The target was a bacterial lasso peptide biosynthesis B2 protein, or possibly one domain of it: MDNAMDAPTTPLPMTTKLRIAARVWLSFLRVVLRDPREPLPQFVARLGRVAPQRTERIAPIRLKGAVLRILRLGPWRPTCLANALVLYRLLHEQGDPAELVIGLPLAARDHQAHAWVELDGQDLGPFPGRQHSALARFS

We started from a helical minibinder of 71 residues: SAEIERLYREARRFLREEGIPDQLSMLPAAYEIYRRNPGSERIRSEFLRYLRRLRRYRRRYYRRKYGIHYQ

The two are predicted to dock like this:
Amino acid sequence: MDNAMDAPTTPLPMTTKLRIAARVWLSFLRVVLRDPREPLPQFVARLGRVAPQRTERIAPIRLKGAVLRILRLGPWRPTCLANALVLYRLLHEQGDPAELVIGLPLAARDHQAHAWVELDGQDLGPFPGRQHSALARFS
Amino acid sequence: SAEIERLYREARRFLREEGIPDQLSMLPAAYEIYRRNPGSERIRSEFLRYLRRLRRYRRRYYRRKYGIHYQ
């Protein structure tokens, strides 16, 4: 039932793509350069305390795809946490009150904890949490 | 719990050897949730299960990479 989430959309203008790329990389730098001694809930709260931009809002599903594609272009292999935190920041920048979700795997053989973003109860990923049980939510 | 702290140290050492910085790692994030919720048996049991799964993965990983049974 994911086809409605993948509905065709008009391509974004190049200038918009470049602005999103800049925002993605700035947000990624915030994540990479955070003090690891700062507790995650405090960091997530700070990351979300951004004045919403008054510019064109981008559909969250399009923003999710952009984050995934842009972070793949970098010199890093970004983790699920980095991808989720970047998407979380970008959504808050446009006034969408997203939550960061941390979950643990449902299947006994899966060893990886996972992070994803929810907005209005929808799992935006960018890597979905369908195989995980939520441990905590932050905003 | 002494078991959780031991397993956490082992897991953290393993992830550092794999080159995953703490800022990008789920392990310290999950540990923080555990530490902030000392009264929650659900969170403690889920975190312990996660650590045990990581240990299982680490043992398989070393067997595959080095061809020995890693403890």

The site combined the target's helical residues Leu40, Pro41, Cys80 and Leu81 with strand residues, among them Ile102, Leu104, Leu135 and Phe138, and loops including Leu106 to Ala113. The binder faced it with its second and third helices. Every structure here was computed, as was every verdict on whether binding rose, fell or held, and nothing was measured. Each design added mutations to the current lead, initially the starting binder.

We began with Asp22Tyr. Were it adopted, the target was predicted to be held more weakly. Asp22, on the binder's second helix, had only grazed the target's Arg34 and Pro36. The variant could not be placed reliably, so whether the bulky ring or the lost charge mattered remained open.

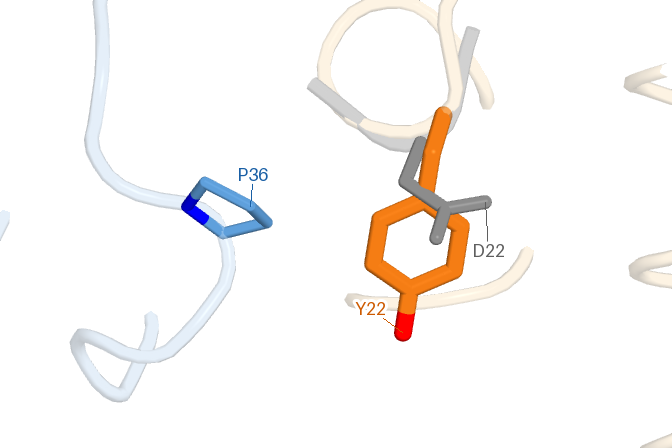
Asp22Tyr near the target's Pro36, with the old side chain in gray, the new one in orange and target residues in blue. Throughout, dashed lines are the polar contacts of just the one model drawn; the discussion ignores those that don't recur across predictions.

Bearing Ala29Leu + Phe47Leu, the binder was expected to bind less strongly. Ala29 on the second helix had just brushed the target's Leu40, and Phe47 on the third its Leu104. The new pose was uncertain. Leucine might have crowded position 29, or losing the ring at 47 might have loosened the binder's own packing.

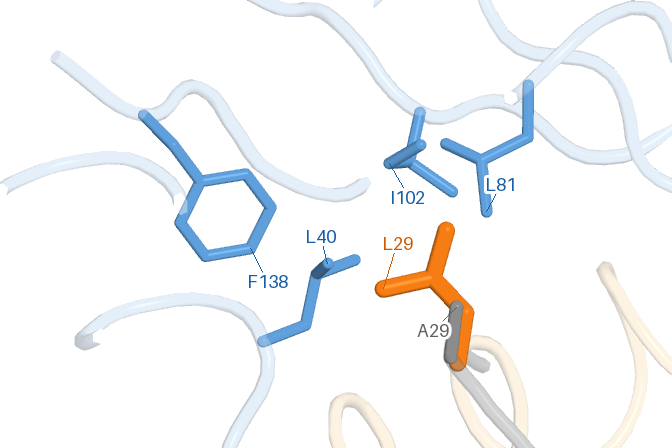
Ala29Leu among the target's Leu40, Leu81, Ile102 and Phe138.

Asp22Ile + Ala29Val gave a predicted loss of affinity. Both light contacts, near the target's Arg34 and Leu40, now involved beta-branched side chains, which helices generally tolerate less well than alanine. With no dependable pose, neither could be singled out.

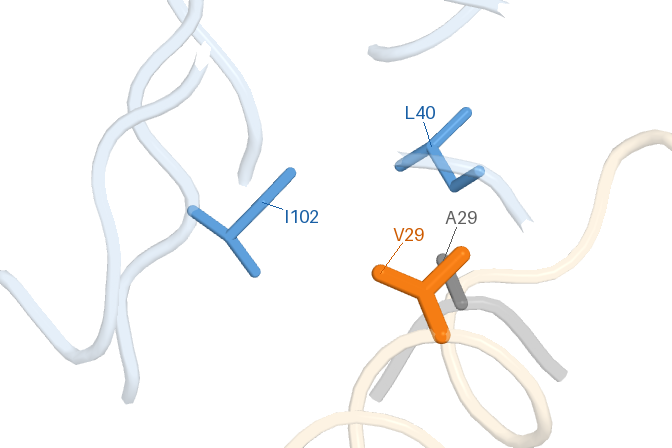
Ala29Val beside the target's Leu40 and Ile102.

For Glu32Leu + Leu54Gln, the computed strength of binding shrank. Glu32 on the second helix had rested against the target's Pro39, while Leu54 on the third scarcely reached its His111. One position lost a charge and the other a hydrophobic side chain, but the modelled complex was too doubtful to tell their effects apart.

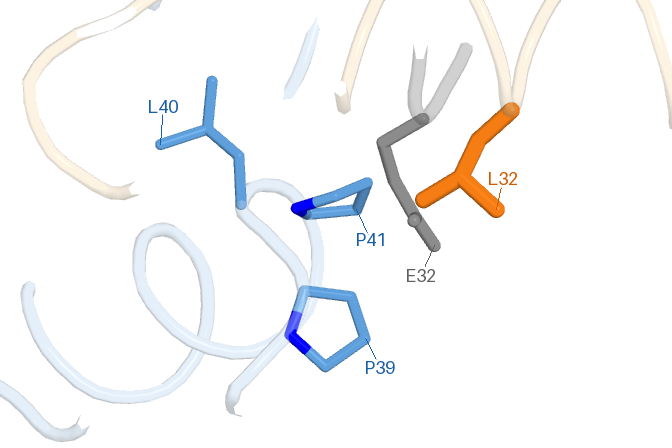
Glu32Leu next to the target's Pro39, Leu40 and Pro41.

With Tyr31Arg, the target was predicted to be held about as tightly. The binder's Tyr31 had made no lasting contact, which might explain why trading a ring for a charge mattered little. The variant's placement was uncertain, and the lead stayed unchanged.

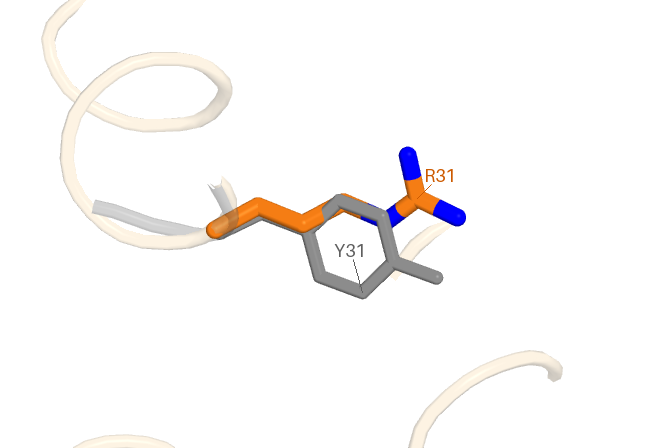
Tyr31Arg, with no target residue close enough to be drawn.

Carrying Arg36Asn + Arg53Glu, the binder bound less strongly in the calculations. Arg36 on the second helix had leaned on the target's Pro41. Arg53 on the third had hydrogen-bonded to the target backbone at Pro105, Ala107 and Ala108. Glutamate cannot ordinarily donate such bonds, a plausible cost, although no trustworthy pose emerged to show it.

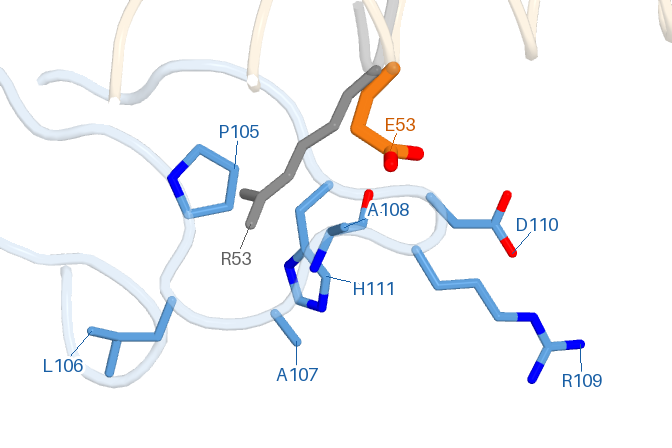
Arg53Glu against the target's Pro105 to His111 stretch.

Leu24Met + Arg42Phe brought a predicted drop in affinity. The binder's Leu24 had nestled against the target's Trp76 and Thr79, while Arg42 on the third helix lay at the fringe of the target's Ala134 and Leu135. A more flexible chain and a new aromatic ring gave no settled pose, leaving the cause unresolved.

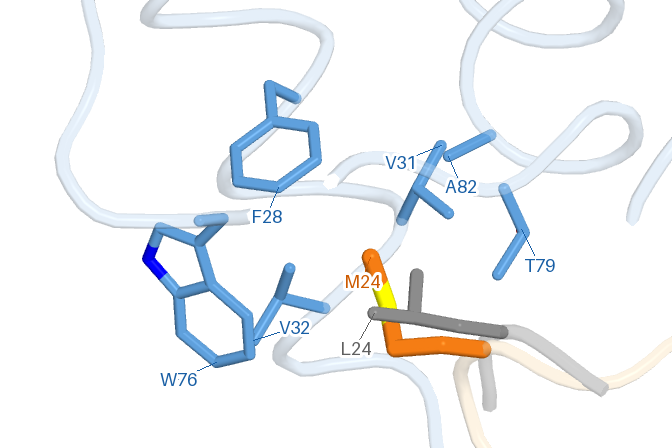
Leu24Met, laid onto the earlier design's pose, near the target's Val32, Trp76 and Thr79.

For Arg53Glu + Arg56Glu, modelled binding weakened. Besides replacing the hydrogen-bond donor at 53, this reversed the charge of the binder's Arg56, which had skimmed the target's Ala108. Two acids might have been unwelcome near the loop's backbone carbonyls and Asp110, but the placement was too unreliable to confirm that.

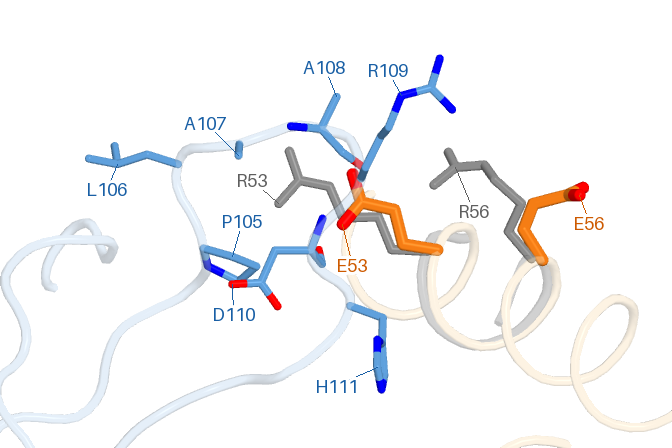
Arg53Glu + Arg56Glu, laid onto the earlier design's pose, beside the target's Pro105 to His111 stretch.

Were Gln23Tyr adopted, the predicted hold on the target would slacken. Gln23 on the second helix had hydrogen-bonded to the backbone of the target's Val32 and lain against its Arg34. A rigid ring might not reproduce the reach of that amide, though the new pose was unresolved.

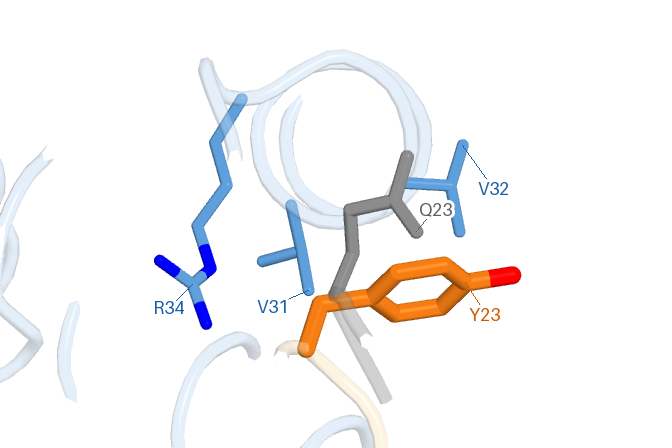
Gln23Tyr near the target's Val31, Val32 and Arg34.

Bearing Met26Tyr + Tyr50Arg, the binder was predicted to bind less strongly. Met26 on the second helix had filled a pocket lined by the target's Cys80, Leu81, Ile102 and Ala113 to Ala115. Tyr50 on the third had covered the target's Leu104 and His111 to Ala113. Either a stiff ring in the pocket or a charge on that patch could have hurt, and no convincing pose distinguished them.

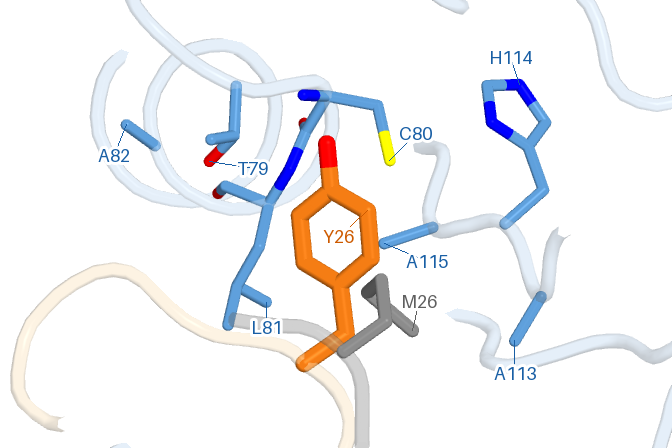
Met26Tyr, laid onto the earlier design's pose, among the target's Cys80, Leu81, Ala113 and His114.

Arg36Ala + Arg53Gln gave a large predicted gain in affinity and became the current lead. Ala36 still touched the target's Pro41. Gln53 kept the hydrogen bond to the target's Ala107 backbone and the packing on Ala108, but gave up Pro105 and His111. The binder's Glu32 left the target's Pro39 and formed a salt bridge with its Arg34, Tyr50 shifted from the target's Gln112 to Pro105, and Gln23 lost touch with Arg34.

Unlike glutamate, glutamine can still donate hydrogen bonds, and alanine favors a helix. Shedding two long, charged chains perhaps let the binder settle better, but neither mutation was tested alone.

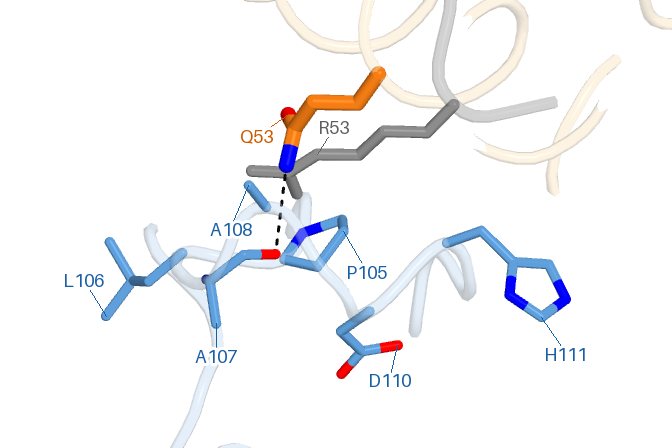
Arg53Gln beside the target's Pro105, Ala107, Ala108 and His111.

For Pro21Arg + Tyr57Phe, the computed strength of binding grew, and both mutations joined the lead. Pro21, early in the second helix, had had no stable partner. Arg21 hydrogen-bonded to the backbone of the target's Arg77 and rested on its Thr79. On the third helix, Phe57 met the target's His111 as tyrosine had, suggesting the hydroxyl was dispensable, and Glu46 picked up contact with the target's Leu135. The arginine's reach offered a reasonable explanation, though its share could not be separated.

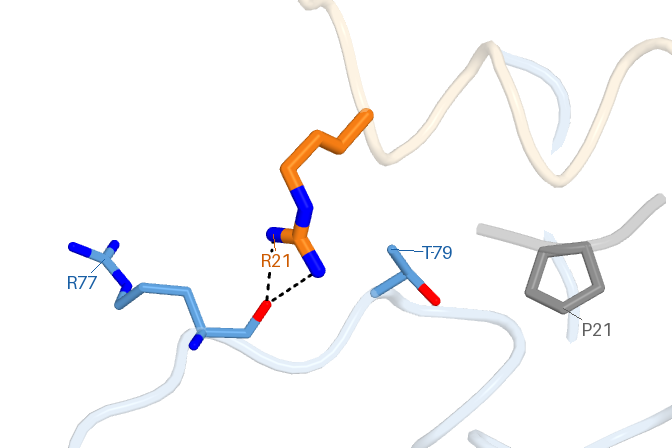
Pro21Arg by the target's Arg77 and Thr79, with the old binder laid onto the new pose.

With Met26Gln, the target was predicted to be held far more weakly. Glutamine kept contact with the target's Cys80 and Ala113 but lost Leu81, Ile102, His114 and Ala115. The binder's Asp22 also came away from Cys80, although Ala29 gained the target's Leu40. Since glutamine is close to methionine in size, the likely problem was a polar amide in a greasy pocket.

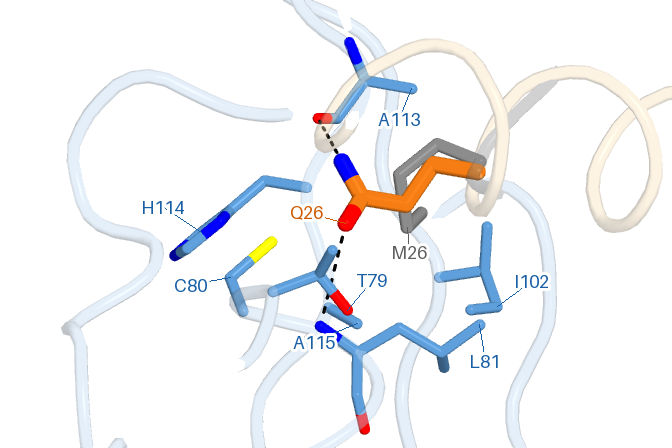
Met26Gln among the target's Cys80, Leu81, Ile102 and Ala113 to Ala115.

Carrying Met26Gln + Ala30Arg, the binder was expected to bind far less strongly. Ala30 on the second helix had sat just within reach of the target's Leu104 and Leu135, unpromising neighbors for a long, charged chain. The pose was uncertain, and because Met26Gln alone had cost so much, we could say only that arginine did not rescue it.

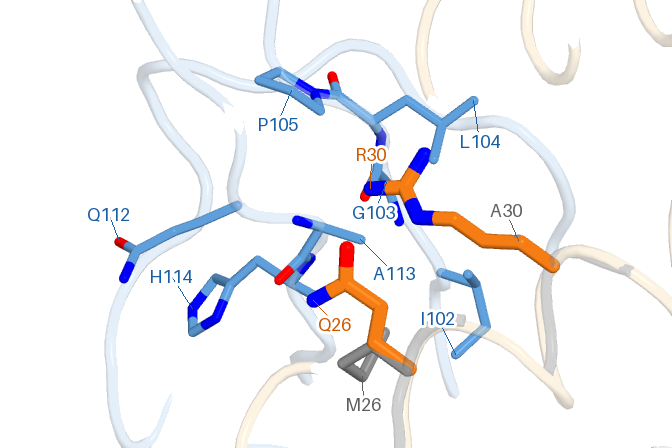
Met26Gln + Ala30Arg, laid onto the earlier design's pose, near the target's Ile102, Leu104 and Ala113.

Glu32Asp produced a predicted gain in affinity and was carried into the lead. By then, Glu32 had been salt-bridged to the target's Arg34, packed against its Pro39 and hydrogen-bonded to its Leu40 backbone. Aspartate gave up the salt bridge but kept the rest, and the binder's Ala29 came to rest on Leu40. The shorter acid perhaps allowed a snugger fit there that outweighed the lost ion pair.

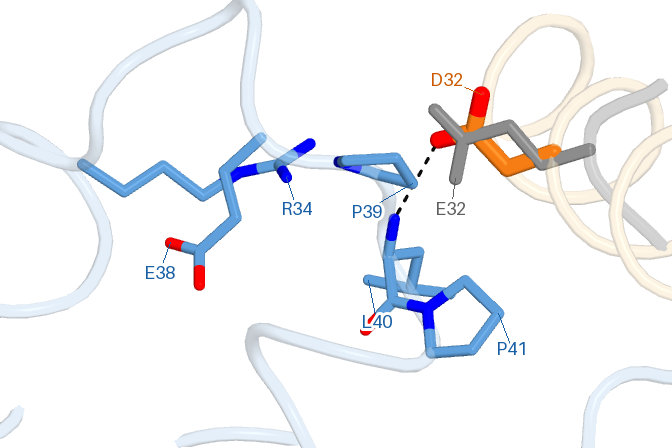
Glu32Asp near the target's Arg34, Pro39 and Leu40.

For Met26Lys, modelled binding shrank sharply. Lysine touched the target's Cys80, Ala113 and His114 but missed Leu81, Ile102 and Ala115. The binder's Asp22 lost the target's Thr79 and Cys80, while Ala29 reached Ile102. Like glutamine, lysine had length and flexibility but a water-loving tip, which again suggested that the pocket needed a nonpolar occupant.

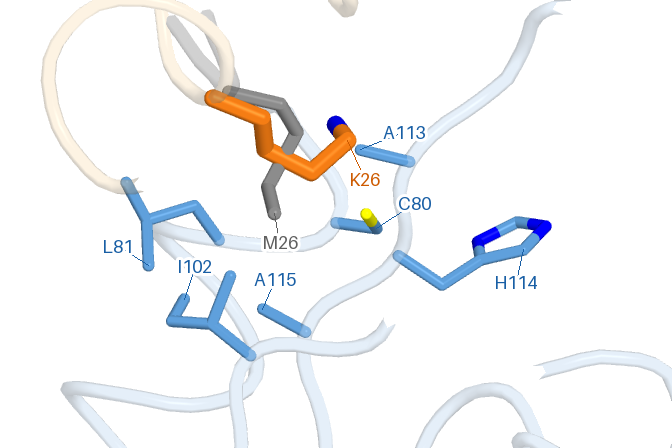
Met26Lys among the target's Cys80, Leu81, Ile102 and Ala113 to Ala115.

Were Asp22Glu + Ser25Ala adopted, the target was predicted to be held about equally tightly. Glu22 preserved aspartate's packing on the target's Thr79 and Cys80 and its hydrogen bond to the Cys80 backbone. Ala25 touched Thr79 as serine had. The binder's Met26 lost the target's Leu81 and Ala29 lost Leu40, at little apparent cost. These conservative mutations seemed tolerated but were not kept.

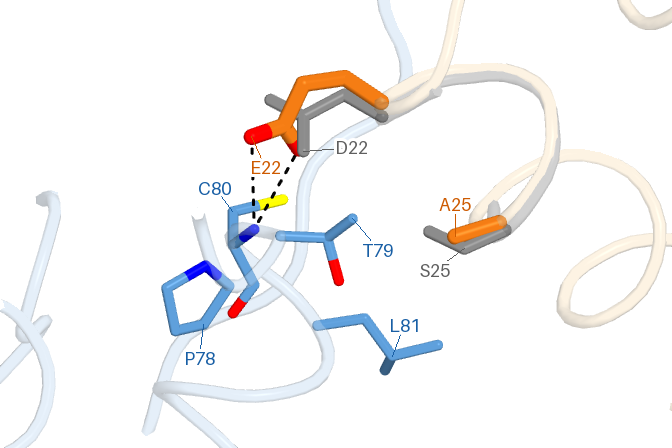
Asp22Glu + Ser25Ala beside the target's Pro78, Thr79, Cys80 and Leu81.

The best design therefore carried Pro21Arg + Glu32Asp + Arg36Ala + Arg53Gln + Tyr57Phe. It had a confidently modelled interface and was predicted to bind far better than the starting binder: SAEIERLYREARRFLREEGIRDQLSMLPAAYDIYRANPGSERIRSEFLRYLRQLRRFRRRYYRRKYGIHYQ

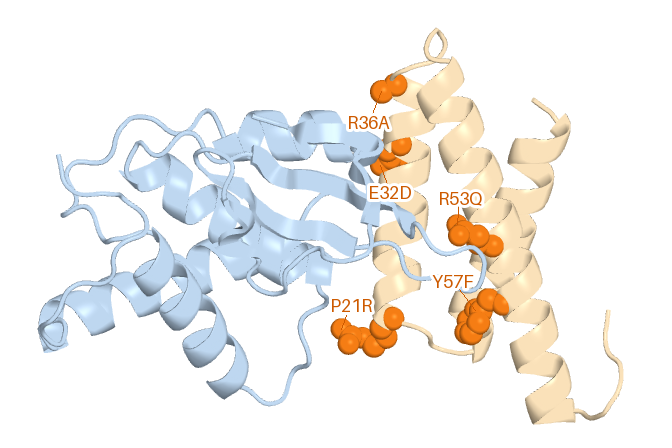
The whole final complex, with the target in pale blue, the binder in pale orange and side chains that differ from the start as orange spheres.

So what did this target want? Above all, the predictions favored a flexible, nonpolar methionine at binder position 26, in the pocket by the target's Cys80, Leu81 and Ile102. Around it, the binder's Ala29 met the target's Leu40, Ile33 and Ile43 covered the strand surface around Leu135, and aromatic rings at 50 and 57 lay on Leu104 and His111.

At the rim, the predictions favored polar side chains that reached the target's backbone: arginine at 21 for Arg77, an acid at 22 for Cys80, glutamine at 23 for Ala113, aspartate at 32 for Leu40, and glutamine at 53 for Ala107, introduced together with alanine at 36. The binder's Arg42, Arg49, Arg56 and Arg60 added further backbone bonds, though Arg60 sat close to the like charge of the target's Arg109.

The clearest thing to avoid was a polar or charged residue at 26. With less certainty, the predictions also disfavored tyrosine at 22 or 23 and, in paired mutations only, larger side chains at 29 and glutamate at 53.